Designing a minibinder against the bacterial UPF0102 protein A3D19_03615

Target sequence: MNQKDVGRLGETIARRYVEHHGYKIIHTNWHCHWGELDIVGSKQKRLYFFEVKTRQTDVLDSVSHHKLKHLFRTIQFYLKKYHHSFENFQVDFIGVELKHDAPKIIHLENVLEERI

Starting minibinder sequence: MTVEELIKEIRELFENAKSLNDQFQFLGKALDFLAEYENDPEAKRKLLEALEEMLEIAEEKAKKAGDESSYSYQFFKRMSQIIKLLIRVAKR

In silico complex, binder last:
């Protein structure tokens, strides 16, 4: 399976995960000049930006400085474009590790919040 | 531009930030620094020192604002979260 097909499958799996956990999907694969947002969802009036990573190893440690900068620039543009005055948004990472039997999903909630 | 001058610019962005847009400009400048100096441990250490100082300031200002629904509390809480993310990224 080539890298493009792996990414598409991972995003599909992540979308199903997000819907199963009660989030309402607003946009998928939203683009602007600065970059893209994989999944934009909402739950209980909170806005969620889900970044999907489809890798077989090291799912959550590989986000480059440039990727983070572009992600937050893209989020800023999204919030302004849709007139979201939300002080109440969060950024989650969803890691999808493809396996022979079933995908392994790792949901890192709220990367802006330090967990104990 | 020198490491010291770049860190001074990052501090000024923190000190002068008044909006979400300003906070994202601060985040972006710090990430640019980390990308430029990713193979320079001494430069990263100097930024980390500055970030830890700024985190203390942001956390104190959030605490003094008190009311979790206030703009001031939300603003400084978000700045603290951004700085914590930057510290984690710098330590990678």
């Amino acid at each position: 399976m080539n890298q493009k097909d792996v990414g598409r499958l991972g995003e599909t799996i992540a979308r199903r995960y997000v819907e199963h956990h009660g989030y309402k999907i607003i946009h998928t694969n939203w683009h602007c000049h600065w970059g893209e947002l994989d999944i934009v969802g909402s739950k209980q009036k909170r806005l969620y930006f889900f970044e999907v990573k489809t890798r077989q190893t090291d799912v959550l440690d590989s986000v480059s400085h440039h990727k983070l900068k572009h992600l937050f620039r893209t989020i800023q543009f999204y919030l302004k474009k849709y007139h979201h005055s939300f002080e109440n948004f969060q950024v989650d990472f969803i890691g999808v590790e493809l396996k022979h039997d079933a995908p392994k999903i790792i949901h890192l909630e709220n990367v802006l919040e330090e967990r104990i | 531009m020198t490491v010291e001058e770049l860190i001074k610019e990052i501090r000024e962005l923190f000190e002068n930030a008044k909006s979400l847009n300003d906070q994202f400009q601060f985040l972006g400048k710090a990430l640019d620094f980390l990308a430029e100096y990713e193979n320079d441990p001494e430069a990263k250490r100097k930024l980390l020192e500055a970030l830890e100082e700024m985190l203390e300031i942001a956390e104190e200002k959030a605490k003094k604002a008190g009311d979790e629904s206030s703009y001031s509390y939300q603003f400084f809480k978000r700045m603290s979260q951004i700085i914590k993310l930057l510290i984690r990224v710098a330590k990678r």

Every structure and binding outcome described here was computed, and none was measured.

The first mutant, F24T+L27M+L31Y+L34T, was disfavored by the calculation relative to the starting design. All four positions lay on binder helix 2, where F24 had rested against target F72 and Q76, L27 against F72, L31 against H65, L68 and K69, and L34 against H65. The mutant could not be docked reliably, perhaps because two polar threonines had broken up this nonpolar stripe. The starting design remained the running best.

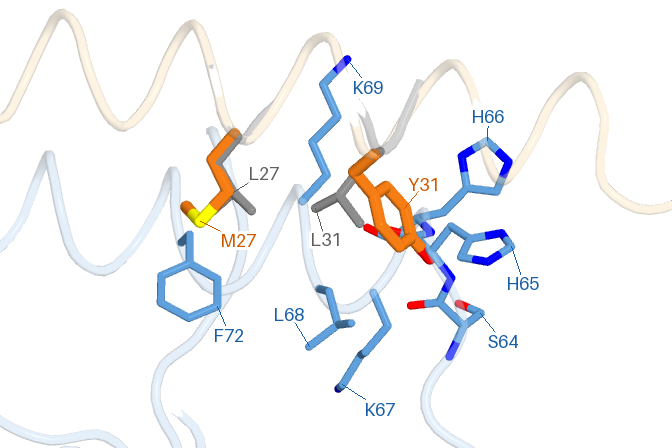
L31Y and L27M are overlaid on the earlier pose near target H65, L68, K69 and F72, with old side chains gray, new ones orange and target residues blue. Here and below, any dashes link polar atoms that lie close in one sampled model; the discussion ignores those that don't recur across predictions.

With A35Y+Q74K+Q81I+K84R, predicted affinity fell. Binder A35 had sat against target H65, while on helix 4, Q74 had grazed E87, Q81 had touched L112 and hydrogen-bonded to E113, and K84 had leaned on E114. No dependable binding mode emerged. Tyrosine may have crowded H65, and isoleucine could not supply the hydrogen bond.

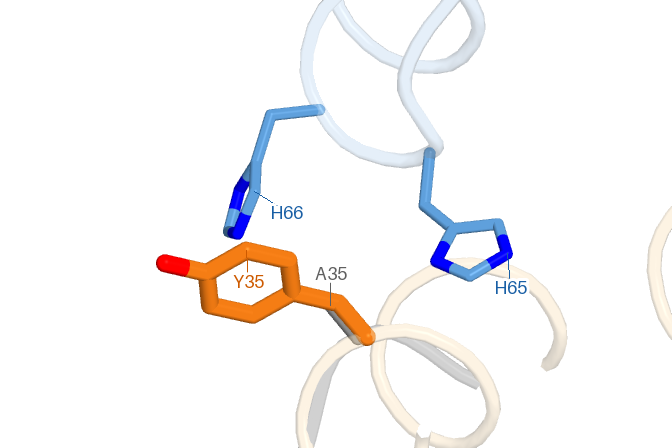
A35Y is overlaid on the earlier pose beside target H65 and H66.

D32G+R78L+V89A+R92L was expected to reduce affinity. Binder D32 had formed a salt bridge with target K69, R78 had brushed E87, V89 had contacted H65, and R92 had hydrogen-bonded to the backbone of V63. The new arrangement was uncertain, but glycine and leucine lacked the groups needed for those polar links, which plausibly contributed.

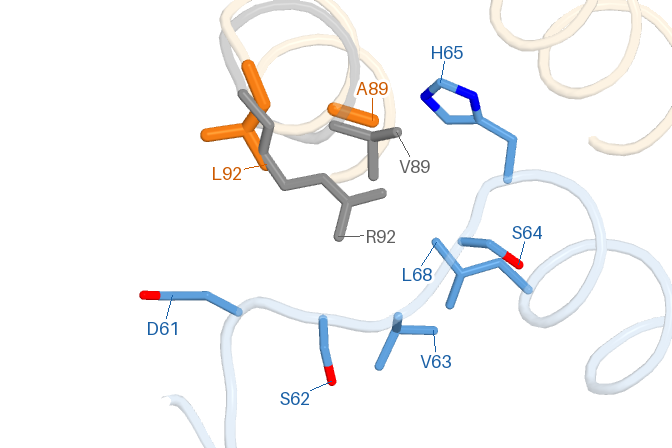
R92L and V89A are overlaid on the earlier pose near target V63, H65 and L68.

The calculation disfavored F24H+Q74R+R78K+L85Y. Binder F24 and L85 had both met target F72, with L85 also reaching L112, whereas Q74 and R78 had only skimmed E87. With no trustworthy complex to inspect, I could only suspect the cost of bringing a polar imidazole and a hydroxyl onto a hydrophobic patch.

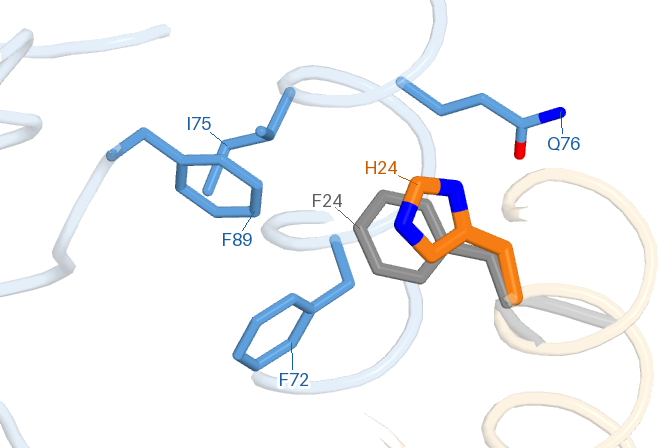
F24H is overlaid on the earlier pose near target F72, I75, Q76 and F89.

Predicted affinity dropped for L20M+F24P+L31E+Q81H, whose position on the target was unresolved. Binder L20 had made only slight contact with target L79, but the other edits disturbed the contacts of F24 with F72, L31 with L68, and Q81 with E113. Proline probably distorted helix 2, and glutamate put a charge where leucine had been packed.

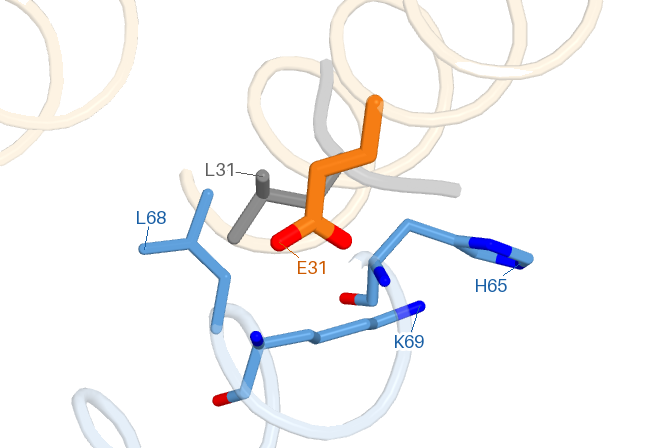
L31E is shown with target H65, L68 and K69.

L34F+R78E+V89L+R92K was disfavored by the calculation. Binder L34 and V89 had both touched target H65, R78 had lain near E87, and R92 had bonded to the V63 backbone. The model settled on no clear orientation. Glutamate at 78 may have repelled E87, and lysine offered fewer hydrogen-bonding options than arginine at 92.

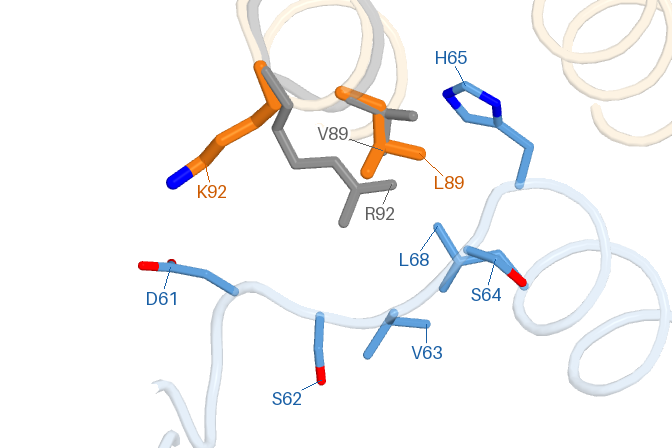
R92K and V89L are overlaid on the earlier pose near target V63, H65 and L68.

The mutant L20K+L27A+L31Y+R88Y was expected to lower affinity. It placed a charge at binder 20 near target L79, shortened the side chain that met F72, enlarged the one lying across H65, L68 and K69, and removed the arginine bonded to the backbone of V111. Any of these could have mattered, and the complex was too uncertain to tell.

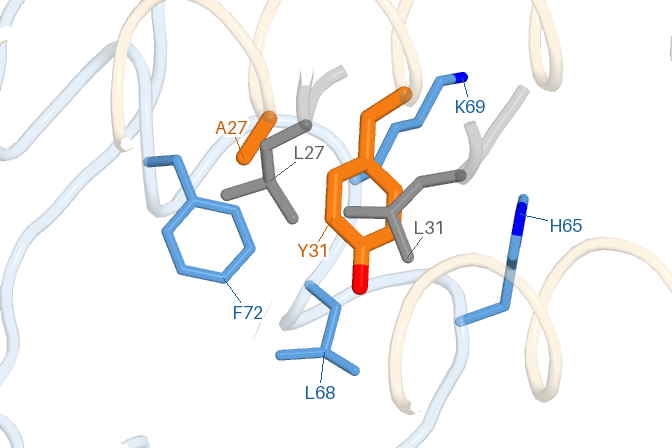
L31Y and L27A are shown with target H65, L68, K69 and F72.

For L31E+D32E+L34M+R92N, predicted affinity declined and no reliable placement was found. Binder position 32 kept the negative charge that had paired with target K69, and 34 stayed nonpolar beside H65. The likelier liabilities were a carboxylate at 31 next to L68 and an asparagine at 92 perhaps too short to reach V63.

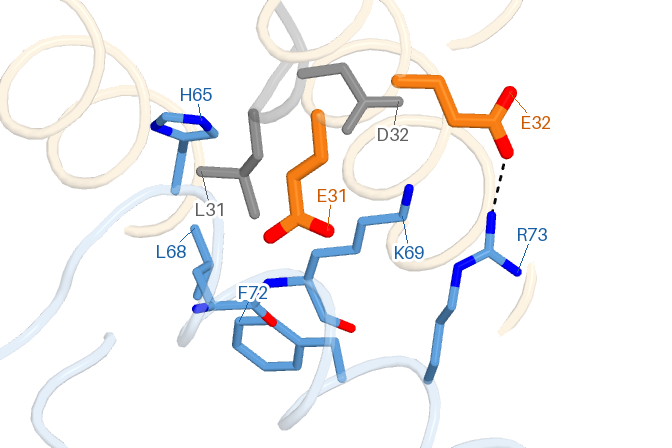
L31E and D32E are shown with target H65, L68, K69 and F72.

D32Y+A35D+L85F+R88Y was disfavored in the calculation. It gave up the binder side chains that had bridged to target K69 and bonded to V111, put an acid against H65, and enlarged the residue touching F72 and L112. Its binding geometry remained undetermined, so the effects of the four edits could not be separated.

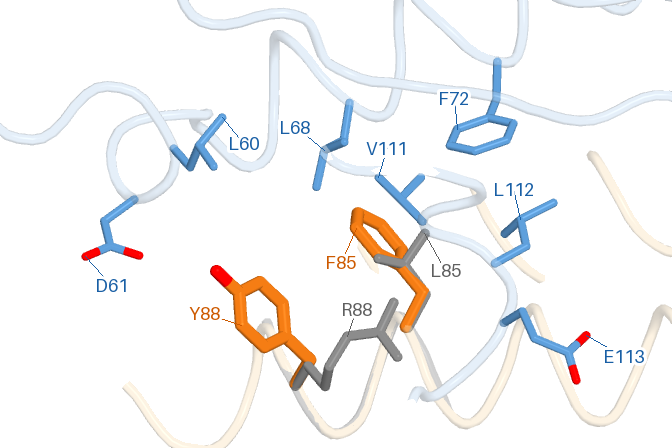
R88Y and L85F are overlaid on the earlier pose near target L60, L68, F72, V111 and L112.

Q74F+Q81R left predicted affinity about the same. Where binder Q74 had grazed target E87, phenylalanine lay against both F86 and E87. Arginine at 81 kept the L112 contact and turned the hydrogen bond with E113 into a salt bridge. These additions brought no clear gain, possibly because water competed for the charged pair, and neither edit was retained.

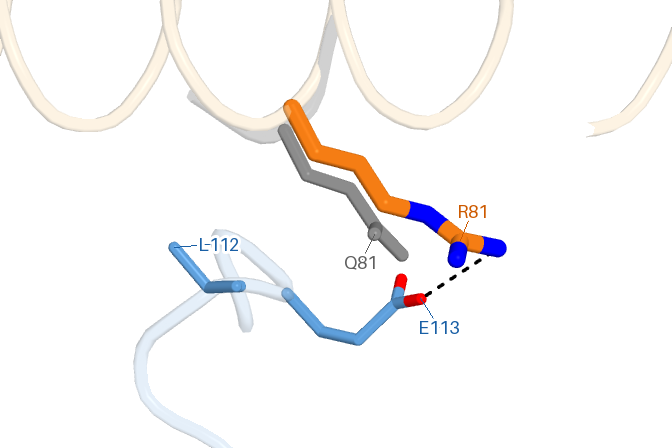
Q81R is shown with target L112 and E113.

E38D+V89Y was expected to weaken binding. Binder E38, in a loop, had had no consistent partner, whereas V89 had abutted target H65. Suspicion therefore fell on the bulky tyrosine, although the mutant gave no credible complex in which to check for a clash.

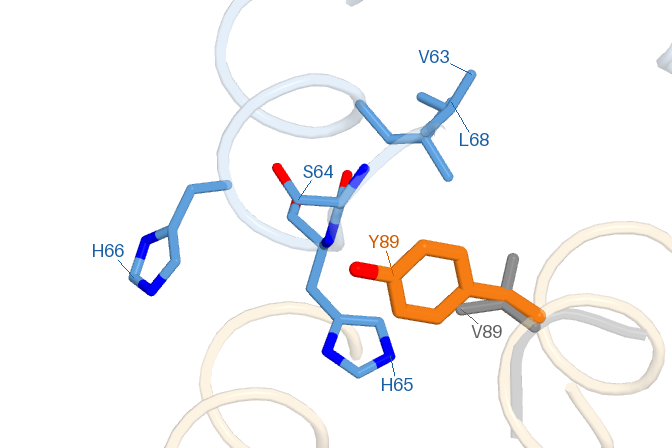
V89Y is overlaid on the earlier pose near target V63, H65 and L68.

Predicted affinity fell with F24Y+V89H, and the docking was again ambiguous. Both edits added polar atoms at nonpolar binder positions, 24 against target F72 and Q76 and 89 against H65. Burying such atoms without hydrogen-bond partners is costly, which may explain the result.

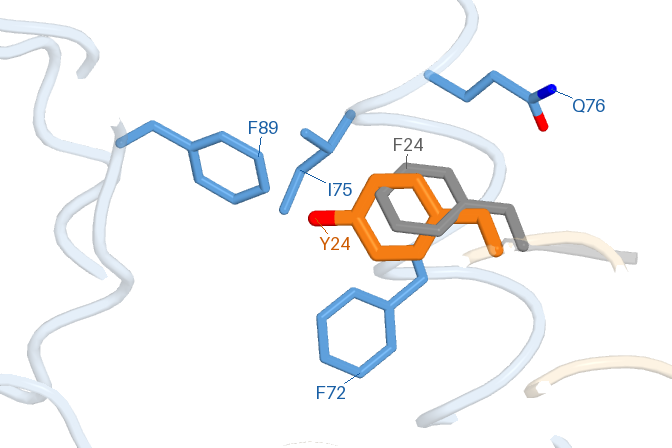
F24Y is shown with target F72, I75, Q76 and F89.

The calculation also disfavored L20I+G28V+L34A+Q74K. Binder L20, G28 and Q74 had made only glancing contacts with target L79, K69 and E87, respectively, while L34 had rested on H65. No convincing pose resulted. Valine may have lacked room where glycine had been, and alanine offered H65 less surface.

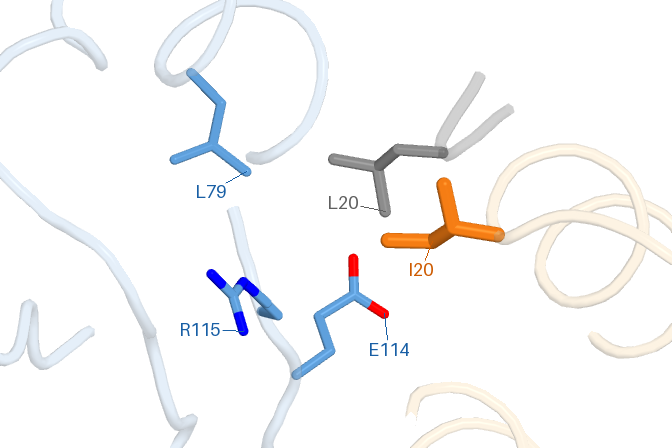
L20I is shown with target L79, E114 and R115.

Q23I+L27R lowered predicted affinity. Binder Q23 had had no regular contact, but L27 had lain on the ring of target F72. The mutant could not be placed with confidence, and the charge introduced into that hydrophobic contact seemed the likelier cause. The starting design was still the running best.

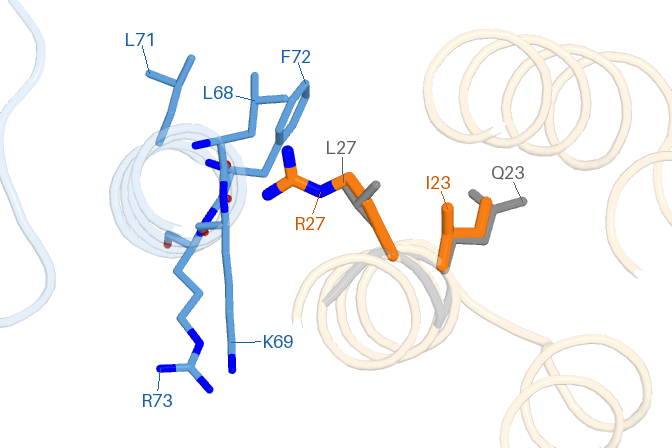
L27R and Q23I are overlaid on the earlier pose near target L68, K69 and F72.

With N21D+L85F, predicted affinity rose sharply, and this mutant became the running best. Binder N21 had touched and hydrogen-bonded to target Q76; aspartate kept the bond and added a salt bridge with K80. Binder L85 had reached only target F72 and L112, whereas phenylalanine also met L60, L68 and V111, apparently filling a broad hydrophobic hollow. Elsewhere, binder F24 gained target L79, while L31 lost H65 and Q81 largely withdrew from L112. Neither edit was tested alone, so they shared the credit. L85F had also appeared in the disfavored D32Y+A35D+L85F+R88Y, where its companions may have masked a benefit.

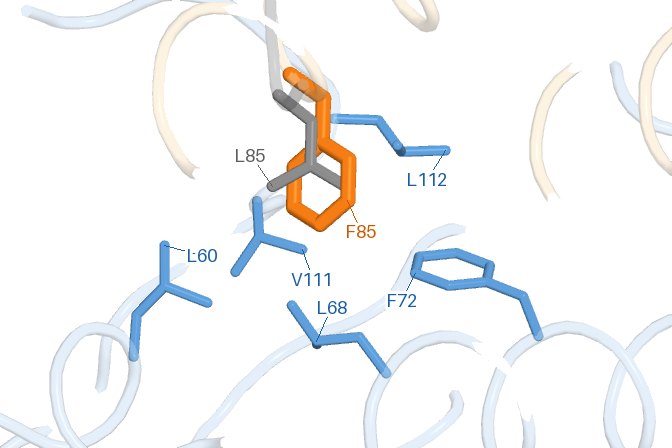
L85F is shown with target L60, L68, F72, V111 and L112.

Made on that design, L20M+Q23Y+A35G+V89L was favored by the calculation and became the new running best. Binder L20 had by then been touching target F86, and flexible methionine extended this to L79 and K80. Tyrosine gave the previously idle position 23 a contact with F86. Glycine at 35 gave up most of alanine's contact with H65 and H66, while leucine at 89 kept valine's partners, H65 and L68. Binder F75 also came against target F86, and R78 bonded to the E87 backbone, though close to the like charge of R46. Fuller enclosure of F86 plausibly drove the gain. L20M and V89L had each appeared in disfavored mutants, so context seemed to matter.

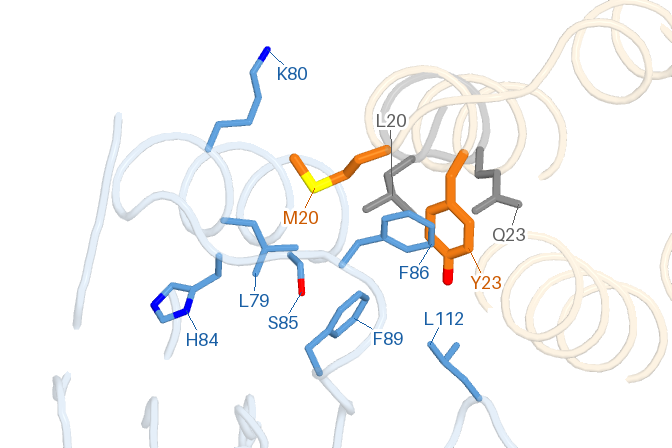
L20M and Q23Y are shown with target L79, K80, F86 and F89.

F24S+F75M+R78K+F85L was expected to reduce affinity greatly against the new running best. Binder F24 had spanned target F72, I75, Q76, L79 and F89; F75 had met F86; and F85 had covered L68, F72 and L112. Binder R78 had lain along F86 and E87, bonding to the backbones of E87 and F89. Removing three aromatic rings and a guanidinium group probably dismantled much of the interface, and no well-defined complex remained.

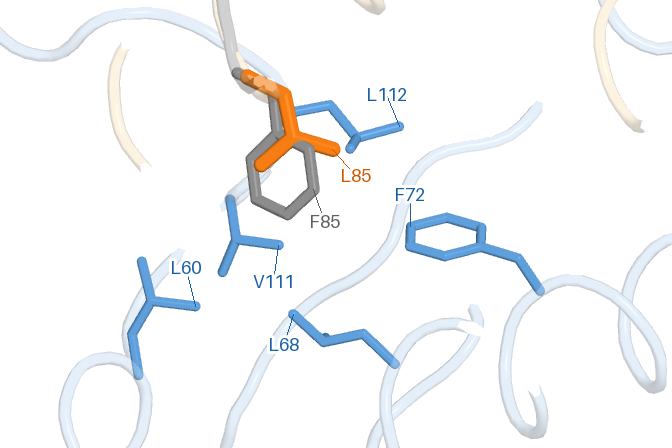
F85L is overlaid on the earlier pose near target L60, L68, F72, V111 and L112.

R78W+Q81V was disfavored by the calculation and was not carried forward. Tryptophan at binder 78 still lay against target F86 and E87 and removed the charge near R46, but it lost both of arginine's backbone hydrogen bonds. Valine at 81 sat more closely on L112 and E113 than glutamine had. The lost bonds seemed to outweigh the added packing and the relief of repulsion.

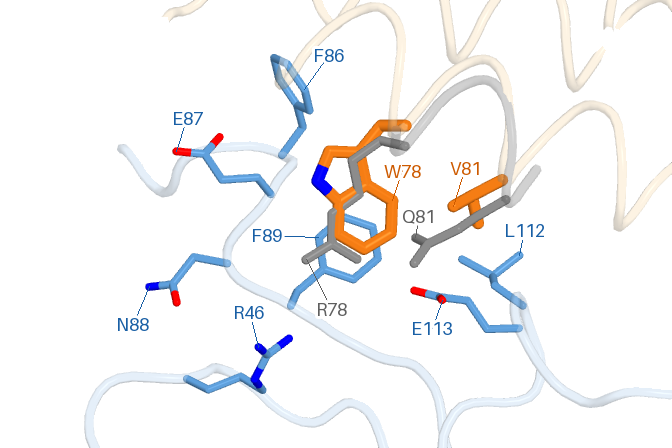
R78W and Q81V are shown with target R46, F86, E87, F89, L112 and E113.

The best design overall carried L20M+D21's parent edit N21D+Q23Y+A35G+L85F+V89L, with a confidently modelled interface and a predicted affinity far above that of the start.

Final sequence: MTVEELIKEIRELFENAKSMDDYFQFLGKALDFLGEYENDPEAKRKLLEALEEMLEIAEEKAKKAGDESSYSYQFFKRMSQIIKFLIRLAKR

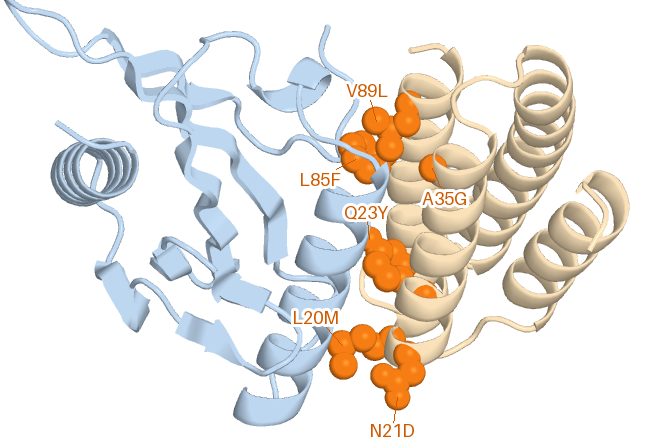
The final complex is shown with the target pale blue, the binder pale orange and the side chains that differ from the start as orange spheres.

Taken together, the predictions favored a hydrophobic center on target F72 and L68, supplied by phenylalanines at binder 24 and 85 and leucines at 27 and 31. They also favored covering target F86 with binder M20, Y23 and F75, and keeping aliphatic side chains at 34 and 89 beside target H65. Around this center, the preferred design used aspartates at binder 21 and 32 to pair with target K80 and K69, and arginines at 78, 88 and 92 to bond to the target backbone at E87 and F89, at V111, and at L60 and V63, respectively. The calculations argued against polar or charged replacements at binder 24, 27 and 31, proline in helix 2, rings at 89, and loss of those arginines, while extra contacts at 74 and 81 brought no evident benefit. Because every mutant combined several edits, these preferences at individual positions remained inferences.